# Reading a nanobody interface with an OmpA family protein

The target was an OmpA family protein from Burkholderiaceae, possibly a single domain of it: MVCLLTFAALAGCQTTPVHGLTAEQVAALKSEGFTQTDEGWEFGLSDKVLFDTDEFVIHDAARETVARIGRTLVKVGLNRVSVYGYTDSVGSDTYNEQLSAHRADAVADVLVEAGMQRAGIQTIGAGKRNPVADNSTPAGRAQNRRVAIVISTR

The starting binder was a nanobody (VHH): QVQLVESGGRLVQTGGSLRLSCAASGDISSFAIMGWFRQAPGKEREFVAAIHLKSGTTYYADSVAGRFTISRDNAKNTVALQMNSLKPEDTAIYYCAADTDANFANDEAYWGQGTQVTVSS

The two are predicted to dock like this:
């Protein structure tokens, strides 16, 4: 609970959660391993953890992790999410965007099976955009190959 | 040792068709993806088509979609590229590529030596 703004704002002090989320929602996100970003909250999984044989079929252990996240999001009323697929910077933009979109859709399907409404899930094949590590090394490229579940607070 | 050998490149007329083949040999059981790239003189190597070896899912560059078809003969460890309605812009060296990782990282992929395709006007 944050107080102290002017009045009305004023109105939001005591009842307005940080970035539009309640304390319960924030606690649930933290318990699932989400980290706070400037745009909201993010949970990422590398392609190696997510996909069997680097295809669109989600590995059983990763499938359970994503399903558990989906159930938690439903339980705390977080019904709008974005799922971003990312690649490293190597290869064709066209191929990378198509691959990352298919991977994001696979993760979204698990969230729907866990009880989320498909209309509340936006999937984005971001390709090589938004690297989180150095693309010049194999280890950095492996980190960039990932899918992220994002809760926007905007 | 892994080898990728392309064949089928030749001179064809505009509007013609051509089928390229890539035979893979060696320790290839771990390949996740195979595909085709091309490089025209003075240009960077560009993606043409790919096929995921387990699922059979195919991908195409916008410039070839609807004209080219990638396929695989699992019995022969061979990937083919059927090229129809050829244009002079399709003139290039065509390279077969394979990777154990579906992301097709250039420095981690295996490459053939290439086969020349020339489309005359």
């Amino acid at each position: 609970m944050v107080c102290l703004l002017t009045f009305a704002a004023l109105a939001g002090c005591q009842t307005t959660p940080v970035h539009g989320l309640t304390a319960e929602q924030v606690a649930a996100l933290k318990s699932e391993g989400f980290t706070q970003t400037d745009e909201g909250w993010e949970f990422g999984l590398s392609d190696k953890v997510l996909f069997d044989t680097d295809e669109f079929v989600i590995h059983d252990a990763a499938r359970e992790t994503v399903a558990r996240i989906g159930r938690t999001l439903v339980k705390v009323g977080l019904n709008r999410v974005s799922v971003y697929g990312y690649t490293d910077s190597v290869g064709s933009d066209t191929y990378n965007e198509q691959l990352s979109a298919h991977r994001a859709d696979a993760v979204a399907d698990v969230l729907v099976e866990a009880g989320m409404q498909r209309a509340g899930i936006q999937t984005i094949g971001a390709g090589k955009r938004n690297p989180v590590a150095d693309n010049s090394t194999p280890a950095g490229r492996a980190q960039n190959r990932r899918v992220a579940i994002v809760i926007s607070t905007r | 040792q892994v080898q990728l050998v392309e064949s089928g490149g030749r001179l064809v007329q505009t509007g013609g068709s051509l089928r390229l083949s890539c035979a893979a040999s060696g320790d290839i059981s771990s390949f996740a993806i195979m595909g085709w790239f091309r490089q025209a003189p003075g240009k960077e190597r560009e993606f043409v088509a790919a096929i995921h070896l387990k699922s059979g899912t195919t991908y195409y560059a916008d410039s070839v979609a609807g004209r080219f078809t990638i396929s695989r003969d699992n019995a022969k460890n061979t990937v083919a590229l059927q090229m129809n309605s050829l244009k002079p812009e399709d003139t290039a060296i065509y390279y077969c590529a394979a990777d154990t990782d579906a992301n097709f990282a250039n420095d981690e992929a295996y490459w053939g030596q290439g086969t020349q395709v020339t489309v005359s006007s």

The target site had a helical part, including Y95, Q98, L99, H102, R103 and R141, and a loop part, including T53 to F56, D88, V90 to S92 and R145. Numbering runs sequentially along each chain, without an antibody scheme.

All structures and binding outcomes here were computed, and none was measured experimentally. Every replacement was in the binder, and each mutant was made from and compared with the reference, the best design up to that point.

## 1. I33V and F104Y

Binder I33 in CDR1 and F104 in CDR3 both rested against target Y95. The mutant looked like a wash in predicted binding, and the reference stayed. Valine only grazed Y95, while tyrosine kept the ring contact, so these conservative changes apparently preserved enough of the packing.

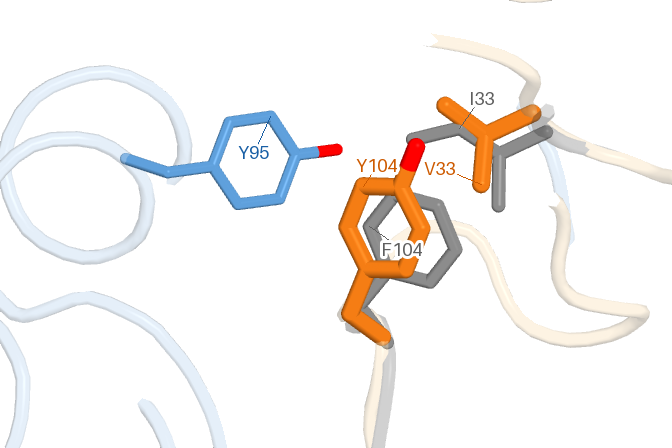
F104Y and I33V beside target Y95, with old side chains gray, new ones orange and target residues blue. Each close-up shows one of several predicted models, with close polar atoms joined by dashes; the discussion ignores those that don't recur across predictions.

## 2. I28T and Y59F

Binder I28 in CDR1 had no lasting target contact. Y59 in CDR2 lay against target Y95, Q98, L99 and H102, hydrogen bonding to the last. This pair ended up with about the same predicted binding and was not kept. T28 remained off the interface, while F59 lost the hydrogen bond, kept the packing and reached target F56. The ring seemed to matter more than its hydroxyl.

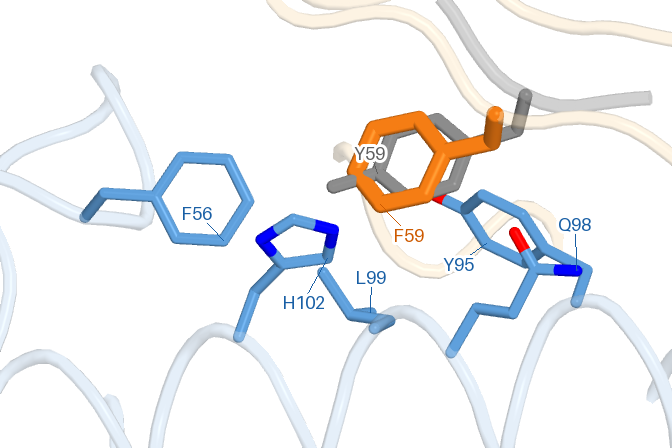
Y59F with target F56, Y95, Q98, L99 and H102.

## 3. D101N and D107G

These CDR3 aspartates formed salt bridges, D101 with target R145 and D107 with target R141. When both were replaced, predicted binding fell sharply. The mutant could not be placed reliably. Losing negative charge opposite the arginines was a plausible cause, although glycine may also have loosened the loop.

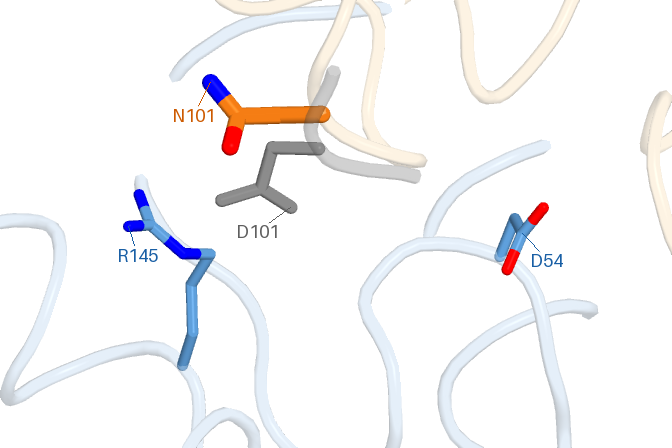
D101N with target D54 and R145.

## 4. Y59W and T100Y

Binder Y59 covered the target helix from Y95 to H102, whereas T100 in CDR3 had no steady partner. Carrying both replacements, the binder was predicted to attach far less firmly. No dependable binding geometry emerged. Either larger ring might have crowded the interface or distorted a binder loop.

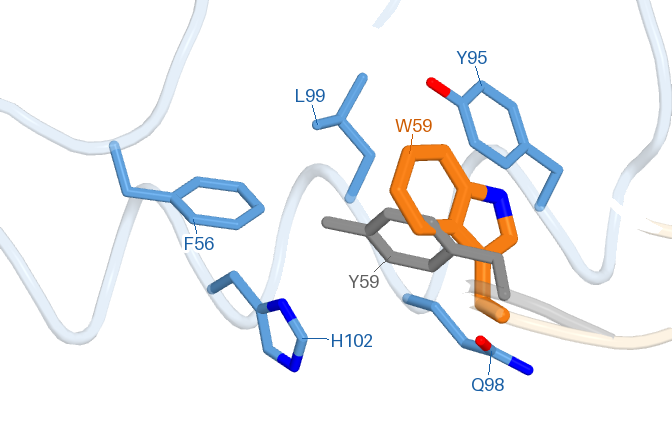
Y59W laid onto the earlier design's pose, with target F56, Y95, Q98, L99 and H102.

## 5. Y59F and F104Y

Binder Y59 and F104 shared target Y95, and Y59 also met target Q98, L99 and H102. For this pair, predicted binding was higher, and it became the reference. Both rings kept their packing partners, and the hydrogen bond to H102 disappeared. Each replacement had already appeared in a neutral mutant, and the contacts did not explain why they gained together.

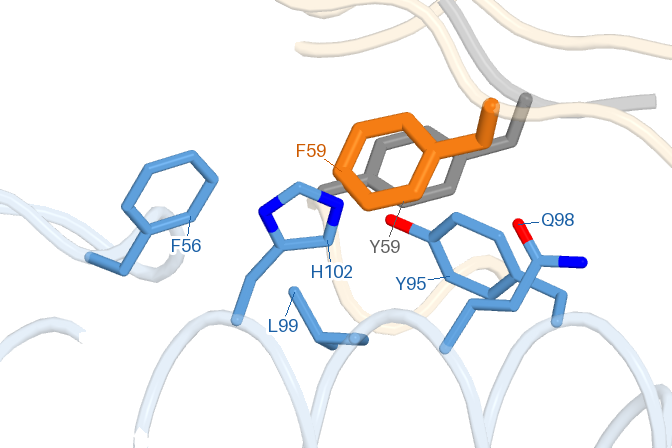
Y59F among target F56, Y95, Q98, L99 and H102.

## 6. A102S, N103L and A105S

In CDR3, A102 touched target D54 and made a backbone hydrogen bond to target Y95. Binder N103 hydrogen bonded to target R103 and leaned on target R145, while binder A105 met target V90. The mutant looked like a large step backward in predicted binding, and its placement was uncertain. Leucine cannot make asparagine's side-chain hydrogen bond, a possible cause, though the serines could have contributed.

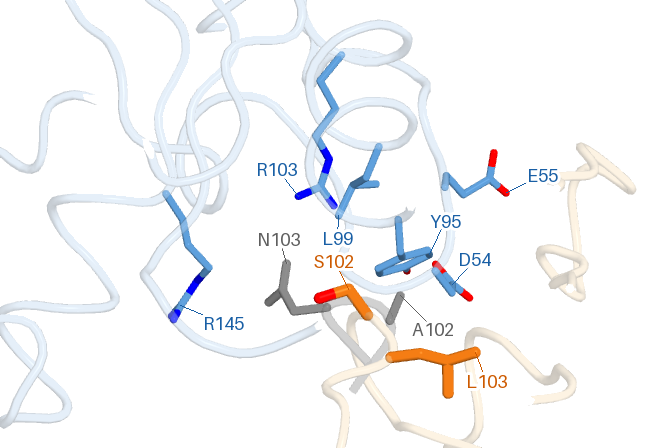
A102S and N103L with target D54, E55, Y95, L99, R103 and R145.

## 7. T57I and N106P

Binder T57 in CDR2 rested on target F56, and N106 in CDR3 brushed target G91. The binder ended up with better predicted binding, and both replacements entered the reference.

I57 spanned target F56 and H102, and P106 settled against G91. Binder H52 traded its contacts with target E55 and Y95 for a hydrogen bond to the backbone of target D54, and binder K54 lost its backbone bond to E55. Isoleucine probably suited the aromatic surface, and proline may have stiffened CDR3, but their effects were not separated.

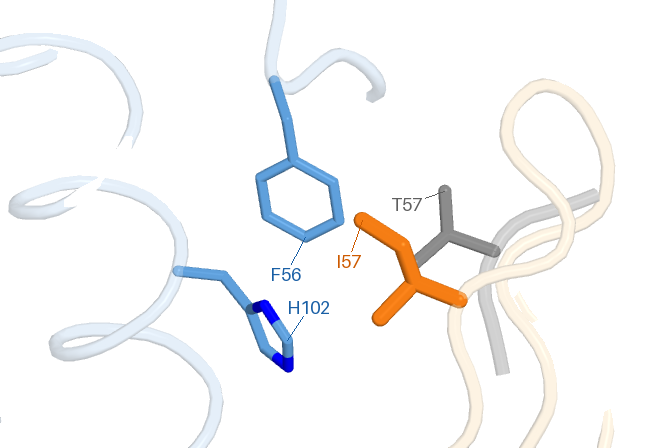
T57I with target F56 and H102.

## 8. A105R and A109D

In CDR3, A105 touched target V90, and A109 made no regular contact. With these replacements, predicted binding went down, so neither was kept. R105 formed a salt bridge with target D88 but lay near the positive target residues R141 and R145, and it did not retain the V90 contact. D109 found no partner. Repulsion may have offset the bridge, or the aspartate may have disturbed the loop.

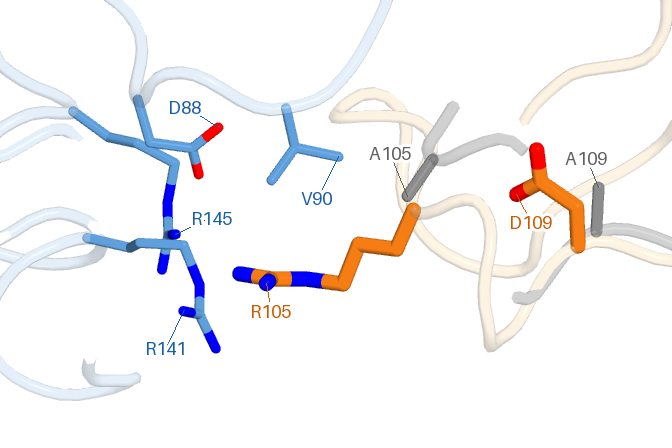
A105R and A109D with target D88, V90, R141 and R145.

## 9. S55D, F59Y and Y104G

Binder S55 in CDR2 skimmed target F56, F59 covered F56 and the target helix, and Y104 lay against target Y95. Carrying all three replacements, the binder was expected to attach much less firmly. The model found no trustworthy placement. Since tyrosine had served at position 59 before, likelier causes were the ring lost at 104 and the new negative charge near target D54 and E55.

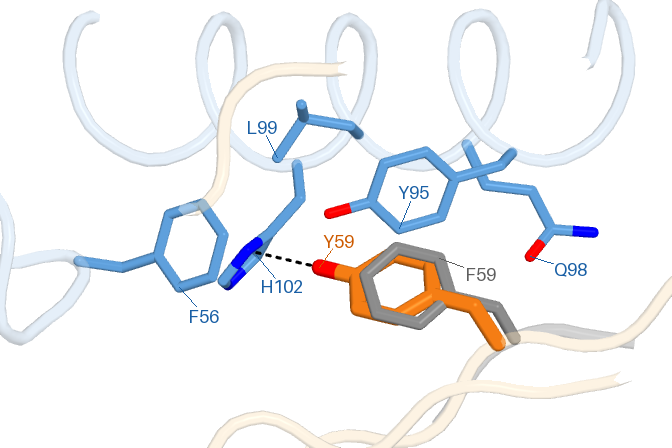
F59Y with target F56, Y95, Q98, L99 and H102.

## 10. I33W, H52R and F59Y

Binder I33 and F59 both contacted target Y95. H52 in CDR2 lay against target D54 and F56 and hydrogen bonded to the D54 backbone. For this mutant, predicted binding was much lower, and no convincing complex formed. Arginine might seem a match for the acidic loop, but it or the tryptophan may have been too bulky.

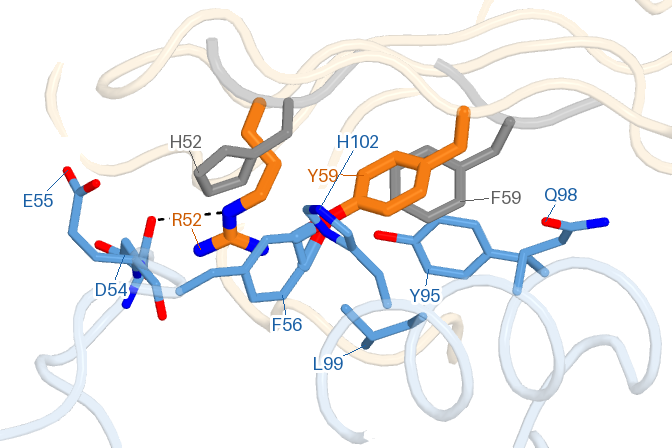
F59Y and H52R with target D54, E55, F56, Y95, Q98, L99 and H102.

## 11. A32V, H52A and A105R

Binder A32 in CDR1 had no stable contact, H52 sat against target D54 and F56, and A105 touched target V90. The mutant looked like an improvement in predicted binding and became the reference.

V32 reached target E55, while A52 only grazed E55 and F56. R105 again bridged to target D88 near target R141 and R145, this time keeping the V90 contact. A smaller residue at 52 may have let the acidic loop settle differently. Arginine had now appeared in both a loss and a gain, so its value probably depended on the accompanying changes.

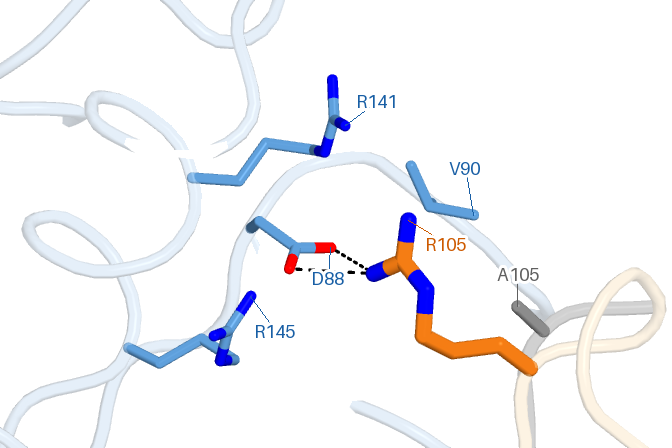
A105R with target D88, V90, R141 and R145.

## 12. I57Y, F59V and R105I

Binder I57 touched target F56 and H102, F59 covered the target helix, and R105 engaged target D88 and V90. The binder ended up with far worse predicted binding. Y57 kept the same partners, but V59 reached only target Q98, and I105 lost the salt bridge and scarcely met V90. Framework F47 also left target S92. New binder contacts, V32 with target D54 and A102 with target F56, apparently could not offset these losses.

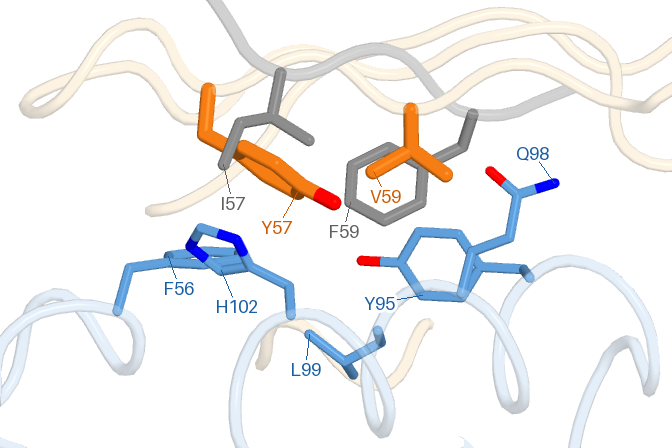
F59V and I57Y with target F56, Y95, Q98, L99 and H102.

## 13. S55T, N103I and Y104I

Binder S55 made a backbone hydrogen bond to target E55, binder N103 bonded to target R103, and binder Y104 rested on target Y95. When all three were replaced, predicted binding dropped steeply. Both hydrogen bonds vanished, I103 lay against target L99, and I104 hardly reached Y95. Binder F59 gained target F56, while binder F47 lost target S92. Branched aliphatic residues seemed poor substitutes for the amide and the ring.

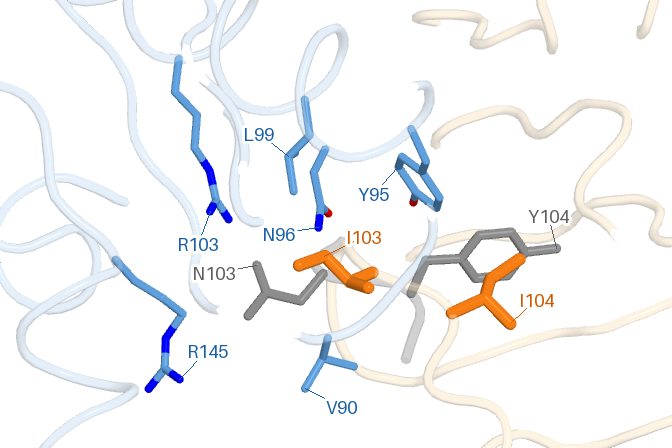
N103I and Y104I with target V90, Y95, N96, L99, R103 and R145.

## 14. V32R and A102S

Binder V32 touched target E55, and the backbone of binder A102 bonded to target Y95. Carrying this pair, the binder was predicted to attach about as firmly, and the reference stayed. R32 kept E55 and hydrogen bonded to the backbone of target T53. S102 kept the Y95 bond, touched E55 and bonded to target R103. The extra bonds may only have repaid the cost of shedding water from polar groups.

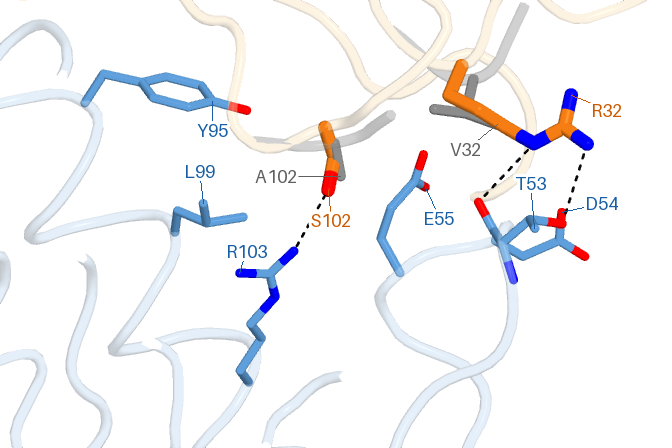
A102S and V32R with target T53, D54, E55, Y95, L99 and R103.

## 15. V32K and A50Y

Binder V32 rested on target E55, and A50 in CDR2 just reached target Y95. For this mutant, predicted binding was lower. K32 shifted to target T53 without forming a salt bridge, and Y50 pressed against Y95. Binder F59 gained target F56, and binder Y104 gained target V90 and G91, but binder R105 lost V90. The added ring may have displaced its neighbors, though the lost E55 contact could also have mattered.

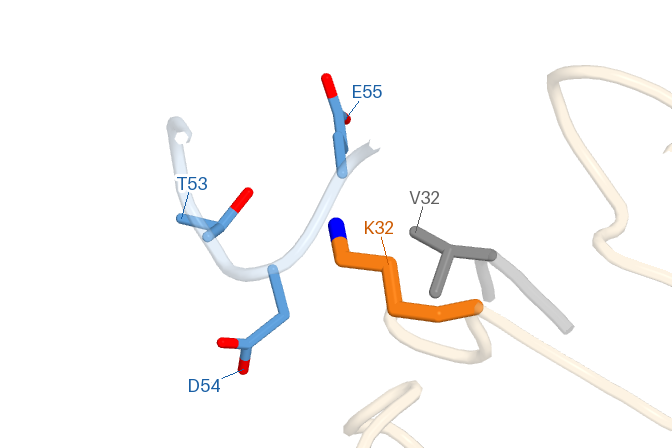
V32K with target T53, D54 and E55.

## 16. A50V, L53F and R105I

Binder A50 brushed target Y95, L53 in CDR2 made a backbone bond to target E55, and R105 engaged target D88 and V90. The mutant looked like a major setback in predicted binding. V50 met Y95, but binder I33 lost it. F53 had no lasting contact, and I105 only grazed V90. Fresh packing at target D54, F56 and T94 apparently did not make up for the lost polar contacts.

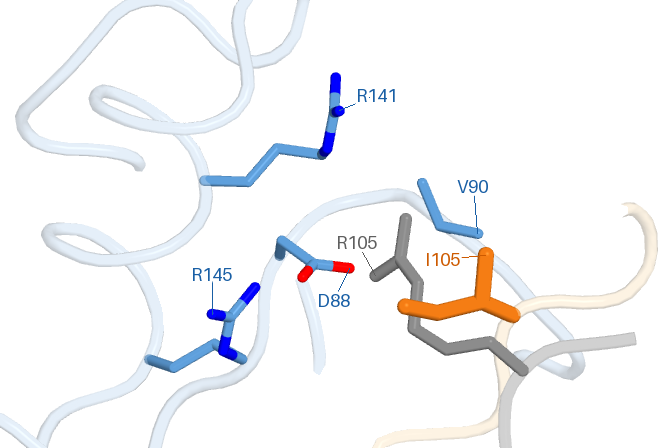
R105I with target D88, V90, R141 and R145.

## 17. S55P, F59H and R105F

Binder S55 bonded through its backbone to target E55, F59 covered the target helix, and R105 paired with target D88. The binder ended up with much weaker predicted binding and no reliable orientation. Each replacement offered a possible cause: proline constrains the backbone, histidine is more polar than phenylalanine, and phenylalanine cannot form a salt bridge.

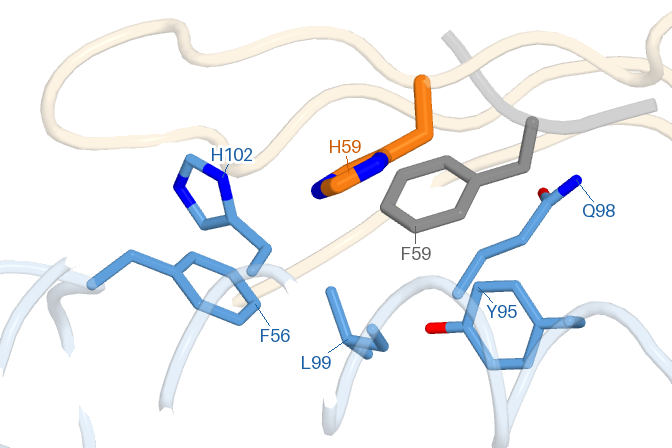
F59H with target F56, Y95, Q98, L99 and H102.

## 18. A52S and F59S

Binder A52 lightly touched target E55 and F56, while F59 lay across target Y95, Q98, L99 and H102. With both serines, predicted binding fell a long way. S52 met F56. S59 kept Y95 and Q98 but lost L99, and both it and the backbone of binder T58 hydrogen bonded to H102. Binder F47 lost target S92. The new bonds probably could not replace the ring's broad packing.

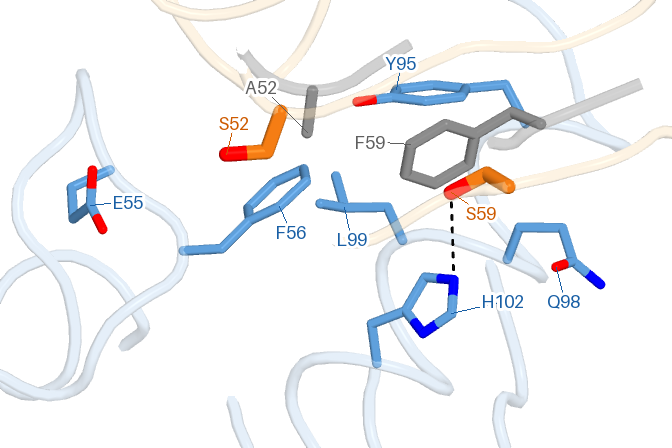
F59S and A52S with target E55, F56, Y95, Q98, L99 and H102.

## The resulting design

The best design was mutant 11, which carried A32V, H52A, T57I, Y59F, F104Y, A105R and N106P: QVQLVESGGRLVQTGGSLRLSCAASGDISSFVIMGWFRQAPGKEREFVAAIALKSGITFYADSVAGRFTISRDNAKNTVALQMNSLKPEDTAIYYCAADTDANYRPDEAYWGQGTQVTVSS

Its predicted binding was far better than that of the start, and its interface was modelled with confidence.

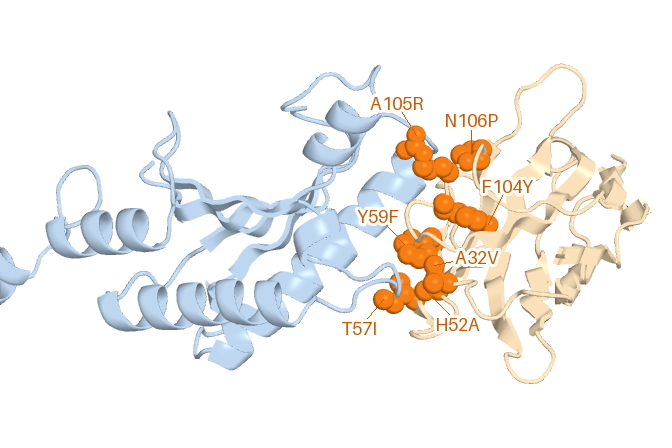
The whole final complex, with the target pale blue, the binder pale orange and side chains that differ from the start as orange spheres.

## What this target wanted

The predictions favored nonpolar and aromatic cover around target Y95, supplied by binder I33, F47, F59 and Y104. They favored phenylalanine or tyrosine at binder positions 59 and 104, with isoleucine at 57 spanning target F56 and H102, and proline at 106 against target G91.

Around that core, they favored specific polar contacts. Binder N103 bonded to target R103, and the backbones of binder Y60 and A102 bonded to target Q98 and Y95. At the acidic target loop, binder K54 paired with D54, while binder L53 and S55 made backbone bonds to E55, with V32 and a small A52 alongside. Arginine at binder position 105 reached target D88 and V90, but its benefit seemed to depend on context.

The predictions disfavored mutants that removed the ring at binder position 59 or 104, put hydrophobic residues in place of N103 or R105, or added bulk at 33, 50 or 52. Neutralizing binder D101 and D107 together also fared badly, although their salt bridges were not among the final design's main contacts. Because replacements always came in groups, these preferences remained inferences about individual positions.